An antibody against the acyl carrier protein from Okeania faces a mostly helical surface where hydrophobic side chains lie among glutamines and basic residues. It must cover the nonpolar patches while leaving the polar groups with partners or water.

Target: MNEQRTEQYYELIDKLVKCPNGKEPDVLDENIELVDAGFVSVLMQVGQAQIHHGNQDGAKFLFHLARELAKQLGLYPDPEAATTPAH

Starting Fv: VH: QVQLVESGGGVVQPGRSLRLSCAASGFTFSKAIMHWVRQAPGKGLEWVAVIIDVLDYEYSVDSVKGRFTISRDNSKNTLFLQMNSLRAEDTAVYYCAKFPLVNISSDDDFVWGQGTTVTVSS VL: QSVLTQPPSVSAAPGQKVTISCSGSSSIMEVLGISWYQQLPGTAPKLLIYDNNKRASGIPDRFSGSKSGTSTTLGITGLQTGDEADYYCGTNDFAYLRRVFGGGTKLTVL

Backbone model:
Amino acid sequence: MNEQRTEQYYELIDKLVKCPNGKEPDVLDENIELVDAGFVSVLMQVGQAQIHHGNQDGAKFLFHLARELAKQLGLYPDPEAATTPAH
Amino acid sequence: QVQLVESGGGVVQPGRSLRLSCAASGFTFSKAIMHWVRQAPGKGLEWVAVIIDVLDYEYSVDSVKGRFTISRDNSKNTLFLQMNSLRAEDTAVYYCAKFPLVNISSDDDFVWGQGTTVTVSS
Amino acid sequence: QSVLTQPPSVSAAPGQKVTISCSGSSSIMEVLGISWYQQLPGTAPKLLIYDNNKRASGIPDRFSGSKSGTSTTLGITGLQTGDEADYYCGTNDFAYLRRVFGGGTKLTVL
């Protein structure tokens, strides 16, 4: 992962942390090109740093987001999700 | 210096219980992600359970669910594994371990204890 | 049966080079880095490599890690009889916040 891409990931995280509650999907849609496995990895890294600094709420938010995005990206081994028909 | 020391292993009959302890020192225990990992004789490493206090999270391998409980006492810097309804296949060396969620930290975030042996036989 | 796949054994003569591969699913391999452990007979595992290619303190530079796509490798050059051990790869499965290990590779130095 290159330095410029990593900086873009950090900027997106900052937007998500600062946006009004409930606006996270809009922020993600505006930045959909960054929403990939690399972004999930950076979310986990920042979340772990929040654990180290004792920021429980920040850590829980970042891990929740990472796991939800990983599910949407199909990174989970979830056979039921893979077989569910789209609406 | 970061150190993990297990105790409480022994020889027990099937169906009995044991409680393993792991004394931790040299790091902030309450913020650490703690694991139990076991190794049956002649076999590979098998992850058993994790506890993450900051996330209120505990999880264990399916083969021990409902029988083993991971817990910790942060005031005593001690990790526990309560093992109930023991079976012959639970025979193993049990390691206490500290691991990060991601492997980007320094190498001192990876710590293994020396192991304690549990033998389940009739 | 291991979530991370390793060859069960490798062997080489003293002074030679060997590599040990580790591969797994995308949910495990693409998001988080791989660590490597050495287990000498009768001892606890010891960290060799973390974050795919970072050498732990005190580990000689003849031990190396690399990543190629969804697979990682441990390389050992200048083999010594003291390198005869079991080698494991490991990482976190972020879906369940659990640790996963490869099945292990027995290295024999002939």

All structures and outcomes here are computed rather than measured. Numbering runs sequentially along each chain; binder residues are marked VH or VL, and unmarked residues are the target's. The parent is the best design so far.

## VH V54L

Does VH V54L increase binding, decrease it, or leave it unchanged?

Predicted binding is about unchanged. Valine and leucine at this CDR-H2 position both rest against I51 and Q56. The pose shifts and contacts change elsewhere, but the extra carbon brings no net benefit, so the parent stays.

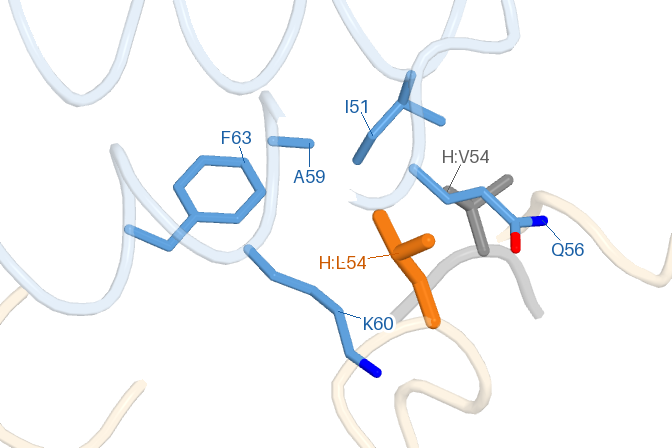
VH V54L, with the old side chain gray, the new one orange, and target I51, Q56, A59, K60 and F63 blue. Here and below, any dashes link polar atoms that lie close in one sampled model; a bond that most other predictions lack is treated as absent in the text.

## VH L55W

Would VH L55W be a gain or a loss for binding?

A large predicted loss. The CDR-H2 leucine nestles among I51, A59, K60 and F63, whereas the tryptophan candidate cannot be placed reliably on the target. The indole is probably too bulky for this space between helices, and leucine is kept.

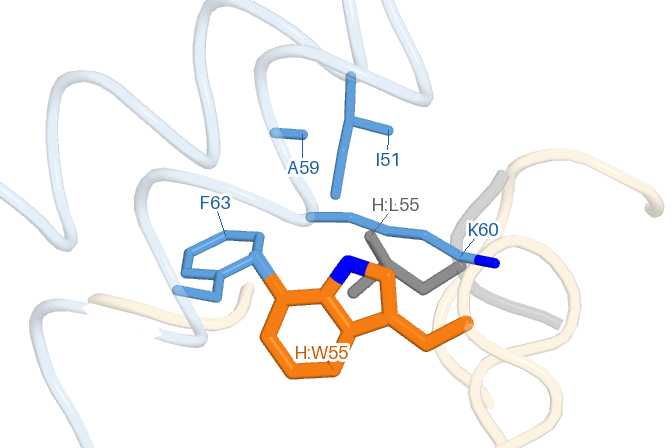
VH L55W with target I51, A59, K60 and F63.

## VH V54S

How does VH V54S compare with the parent?

It probably matches the parent, which stays. Serine keeps Q56 but gives up I51, while VL L97 picks up M44. Hydrophobic contact from this position appears dispensable.

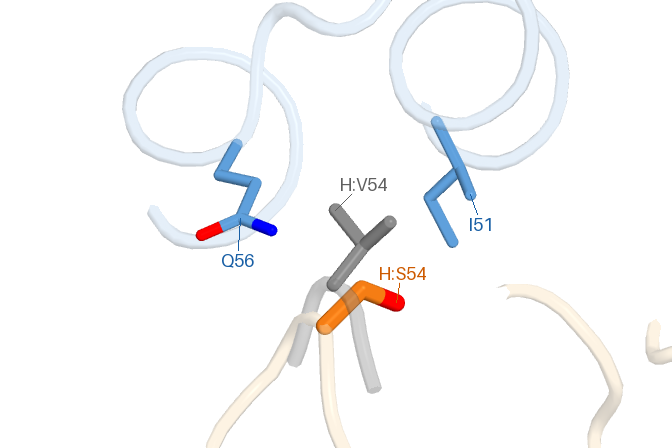
VH V54S with target I51 and Q56.

## VL F94Y

Does binding rise, fall or hold with VL F94Y?

It is predicted to rise, and this candidate becomes the parent. The CDR-L3 phenylalanine touches V40, M44, A70 and L75; tyrosine keeps only the first two. The pose shifts, bringing VL V3 against P77, VL D93 against Y76 and VL Y96 against K71. The added hydroxyl may favor a placement that engages more of the target's loop.

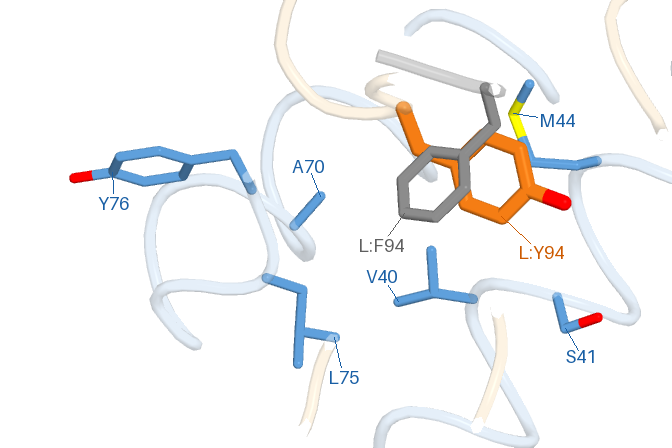
VL F94Y with target V40, S41, M44, A70, L75 and Y76.

## VL S26M

Is VL S26M a gain or a loss?

Neither, in the prediction, and the parent stays. Serine and methionine alike lack a stable target contact from this CDR-L1 position. Changes elsewhere, including VL L97 meeting M44 and VL D93 leaving Y76, seem to cancel.

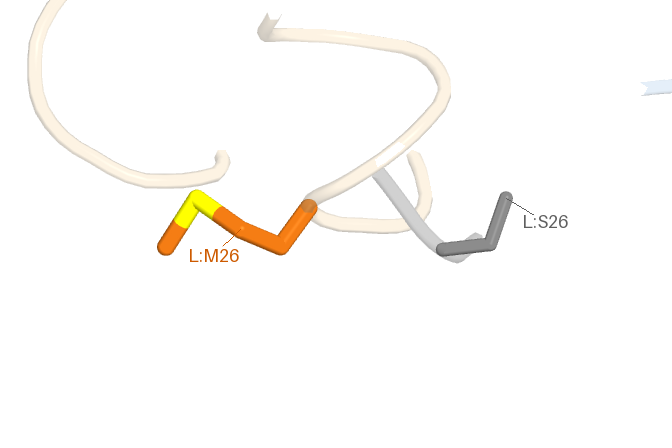
VL S26M, with the old binder overlaid on the new pose and no target residue near enough to draw.

## VL I28L

How does VL I28L fare against the parent?

It probably underperforms, so isoleucine stays. In CDR-L1, isoleucine lies against L75, Y76 and P77, while leucine finds no lasting contact. The pose shifts, and VL V3 and VL D93 also lose contacts with that loop. Since the two side chains are isomers, branching seems to matter.

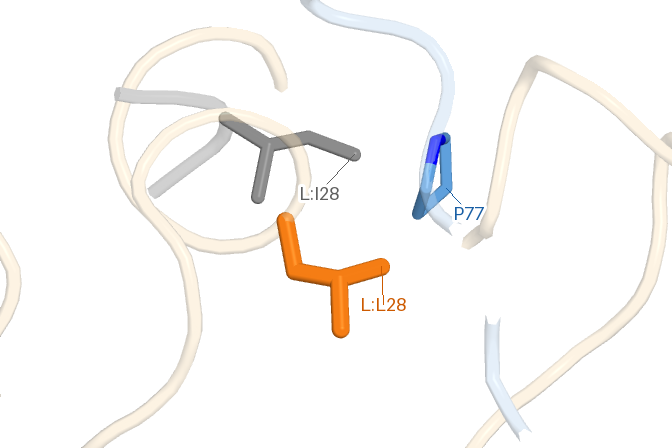
VL I28L with target P77, the old binder overlaid on the new pose.

## VH D56R

Does VH D56R strengthen binding, weaken it, or make no difference?

It weakens predicted binding greatly and is dropped. The CDR-H2 aspartate forms a salt bridge with K60; with arginine, no dependable arrangement of the complex emerges. Trading attraction for a larger, like-charged group is the likely cause.

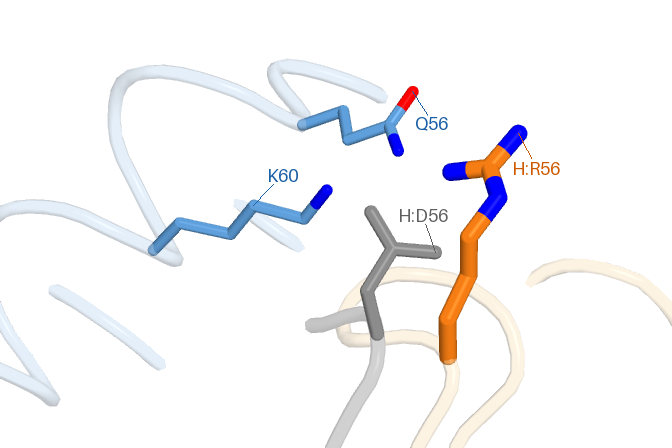
VH D56R with target Q56 and K60.

## VL G33Y

Would binding gain or lose from VL G33Y?

A large gain is predicted, making this the new parent. Neither glycine nor tyrosine at this CDR-L1 position touches the target consistently. The pose shifts: VL Q1 reaches P77 and VL V3 reaches Y76, while VL I28 and VL D93 leave P77. The ring may brace the binder's own loops, but the contacts do not explain so large an effect.

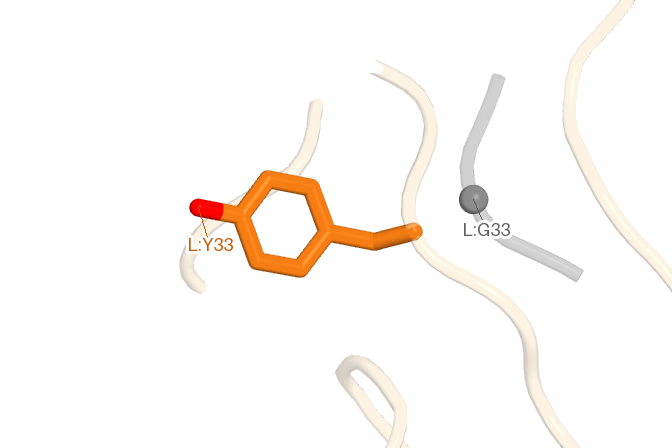
VL G33Y, with no target residue close enough to show.

## VL S26M on the current parent

How does VL S26M compare now that the parent carries VL Y33?

It probably outperforms the parent and is carried forward. Here serine hydrogen-bonds to the L75 backbone, and methionine trades that bond for packing against Y76. Neighboring VL S27 gains a backbone-to-backbone hydrogen bond with L75. The pose adopted with VL Y33 has apparently brought the loop within methionine's reach.

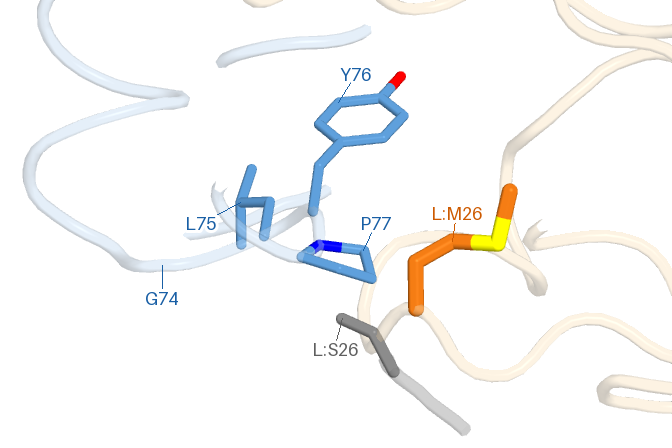
VL S26M with target G74, L75, Y76 and P77.

## VL Y96N

Is binding increased, decreased or unchanged by VL Y96N?

Predicted binding decreases sharply, so tyrosine stays. Its ring extends from CDR-L3 to K71 and P79, while asparagine holds neither. A short amide probably cannot replace a broad surface suited to proline and the hydrocarbon part of lysine.

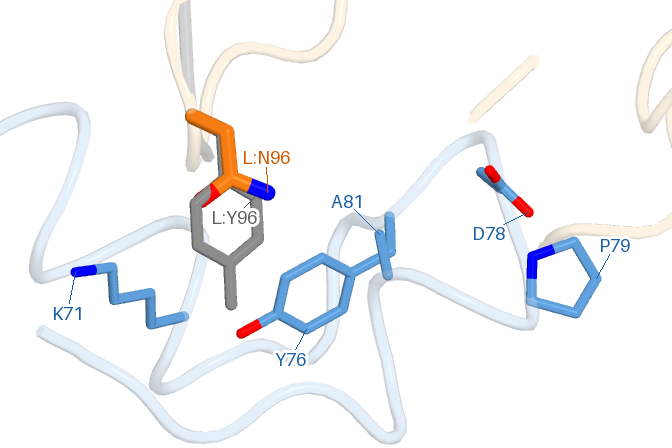
VL Y96N with target K71, Y76, D78, P79 and A81.

## VH N103S

Would VH N103S help or hurt binding?

Neither is expected, and the parent stays. Both residues make a backbone hydrogen bond from CDR-H3 to Q48, an interaction that plausibly depends little on the side chain.

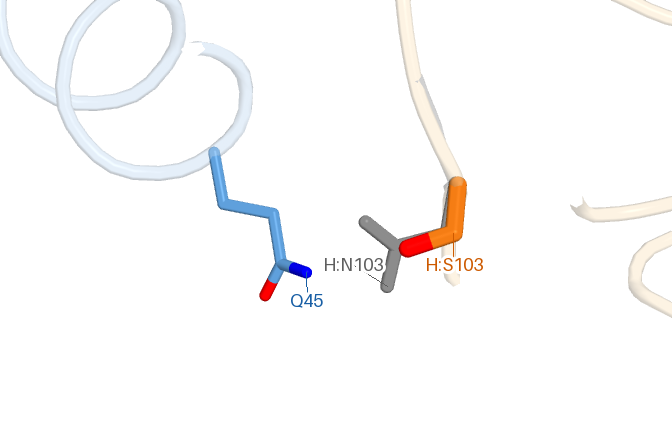
VH N103S with target Q45.

## VL I28Q

How does a candidate with VL I28Q stand against the parent?

It probably falls far short, and is dropped. Isoleucine now sits among A37, V40, L75 and Y76; glutamine retains only the last two. The VL M26 contact with Y76 and the VL S27 bond to L75 also disappear. A polar amide seems poorly suited to this hydrophobic junction of helix and loop.

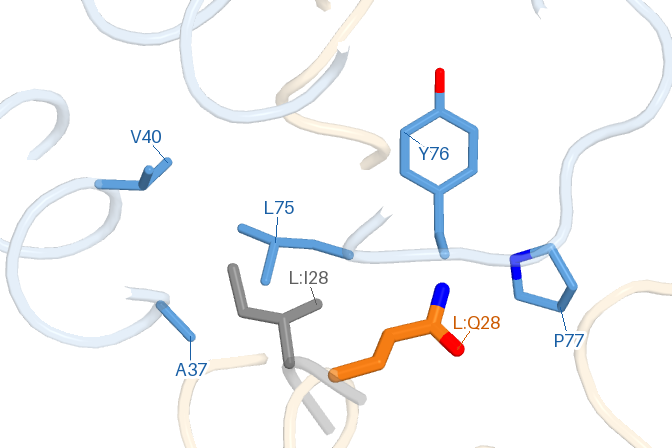
VL I28Q with target A37, V40, L75, Y76 and P77.

## VH V102N

Does VH V102N raise binding, lower it, or leave it alone?

Modelled binding is about the same, and valine stays. In CDR-H3, asparagine preserves valine's contacts with M44 and Q45 and its backbone hydrogen bond to Q48, losing only the packing against Q48. This partly polar patch seems to accept either compact residue.

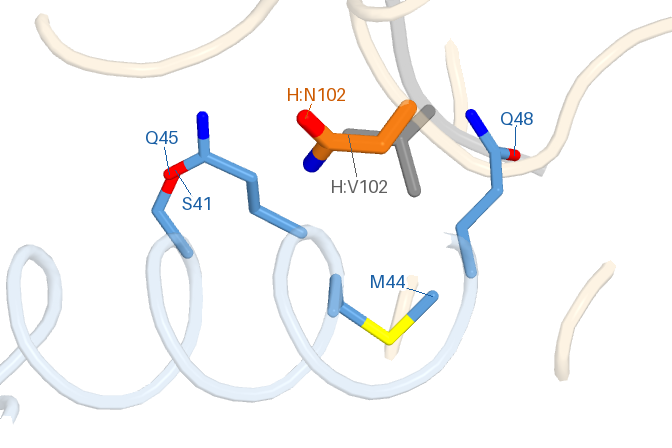
VH V102N with target S41, M44, Q45 and Q48.

## VL R98E

Is the charge reversal VL R98E a gain or a loss?

Neither one is predicted, so the parent stays. The CDR-L3 arginine only grazes P79, and glutamate has no persistent contact. Without a charged partner on the target, the sign probably matters little.

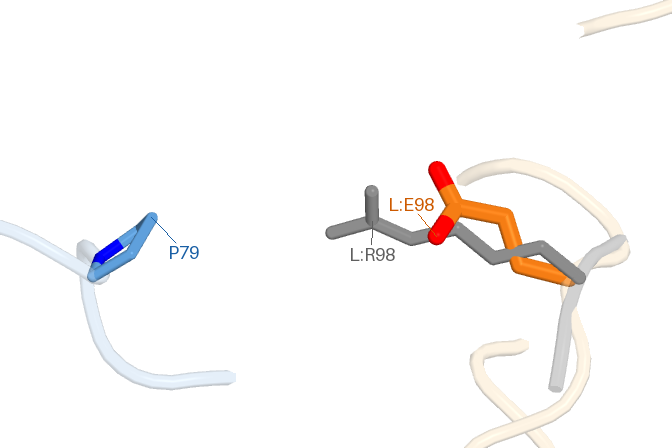
VL R98E with target P79.

## VL Y96L

How does VL Y96L perform relative to the parent?

It probably performs far worse, and is dropped. Leucine loses tyrosine's contacts with K71 and P79, and a new backbone hydrogen bond from VL A95 to R67 does not compensate. Together with the asparagine result, this suggests that the position needs tyrosine's reach or flat ring, beyond simple hydrophobicity.

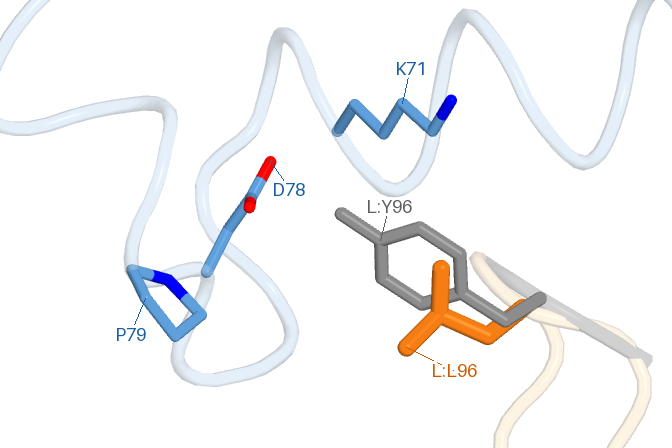
VL Y96L with target K71, D78 and P79.

## VL Y94F

Does binding increase, decrease or hold with VL Y94F?

It is predicted to decrease, so tyrosine stays. Phenylalanine retains the contacts with V40, M44 and Y76, including the backbone hydrogen bond to Y76, and adds S41. These contacts do not explain the decline, but substitutions in both directions favor the hydroxyl.

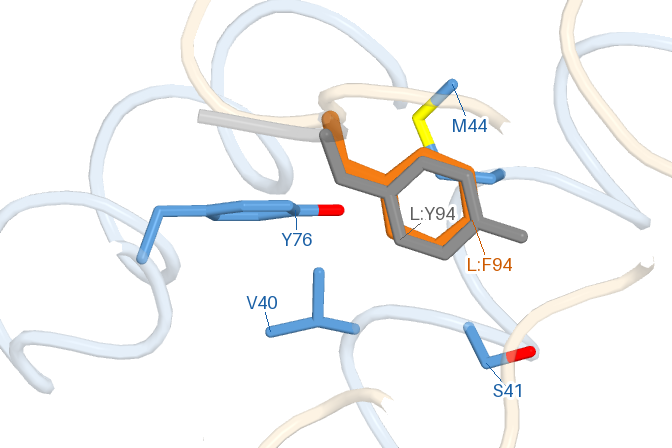
VL Y94F with target V40, S41, M44 and Y76.

## What this target wants

The best design carries VL F94Y, VL G33Y and VL S26M. It is predicted to bind far better than the start, with a confidently modelled interface.

Final Fv: VH: QVQLVESGGGVVQPGRSLRLSCAASGFTFSKAIMHWVRQAPGKGLEWVAVIIDVLDYEYSVDSVKGRFTISRDNSKNTLFLQMNSLRAEDTAVYYCAKFPLVNISSDDDFVWGQGTTVTVSS VL: QSVLTQPPSVSAAPGQKVTISCSGSMSIMEVLYISWYQQLPGTAPKLLIYDNNKRASGIPDRFSGSKSGTSTTLGITGLQTGDEADYYCGTNDYAYLRRVFGGGTKLTVL

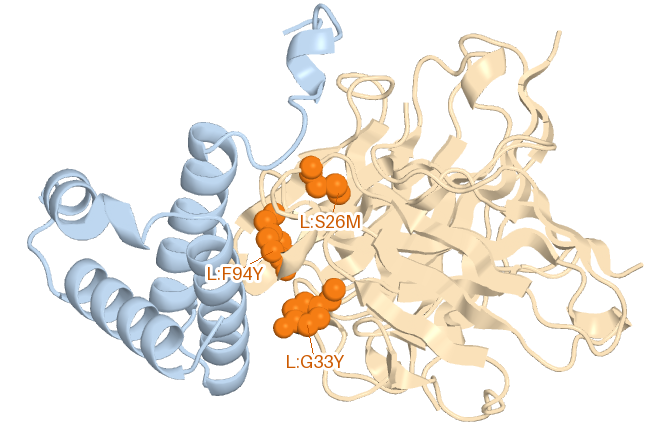
The final complex, with the target pale blue, the binder pale orange, and side chains that differ from the start as orange spheres.

The predictions favor a light chain fitted to the target's L75–P77 loop and the adjoining helices. That means isoleucine at VL 28 for the hydrophobic junction, tyrosine at VL 94 against V40, M44 and Y76, and tyrosine at VL 96 against K71 and P79. They also favor tyrosine at VL 33, apparently acting indirectly, and, once it is present, methionine at VL 26 against Y76.

On the heavy chain, they favor leucine at VH 55 between I51 and F63 and aspartate at VH 56 opposite K60, with CDR-H3 making backbone hydrogen bonds to Q48. VH 54, VH 102, VH 103 and VL 98 tolerate the substitutions tried. The predictions argue against tryptophan's bulk at VH 55, positive charge facing K60, altered branching or polarity at VL 28, and removing either the hydroxyl at VL 94 or the ring at VL 96.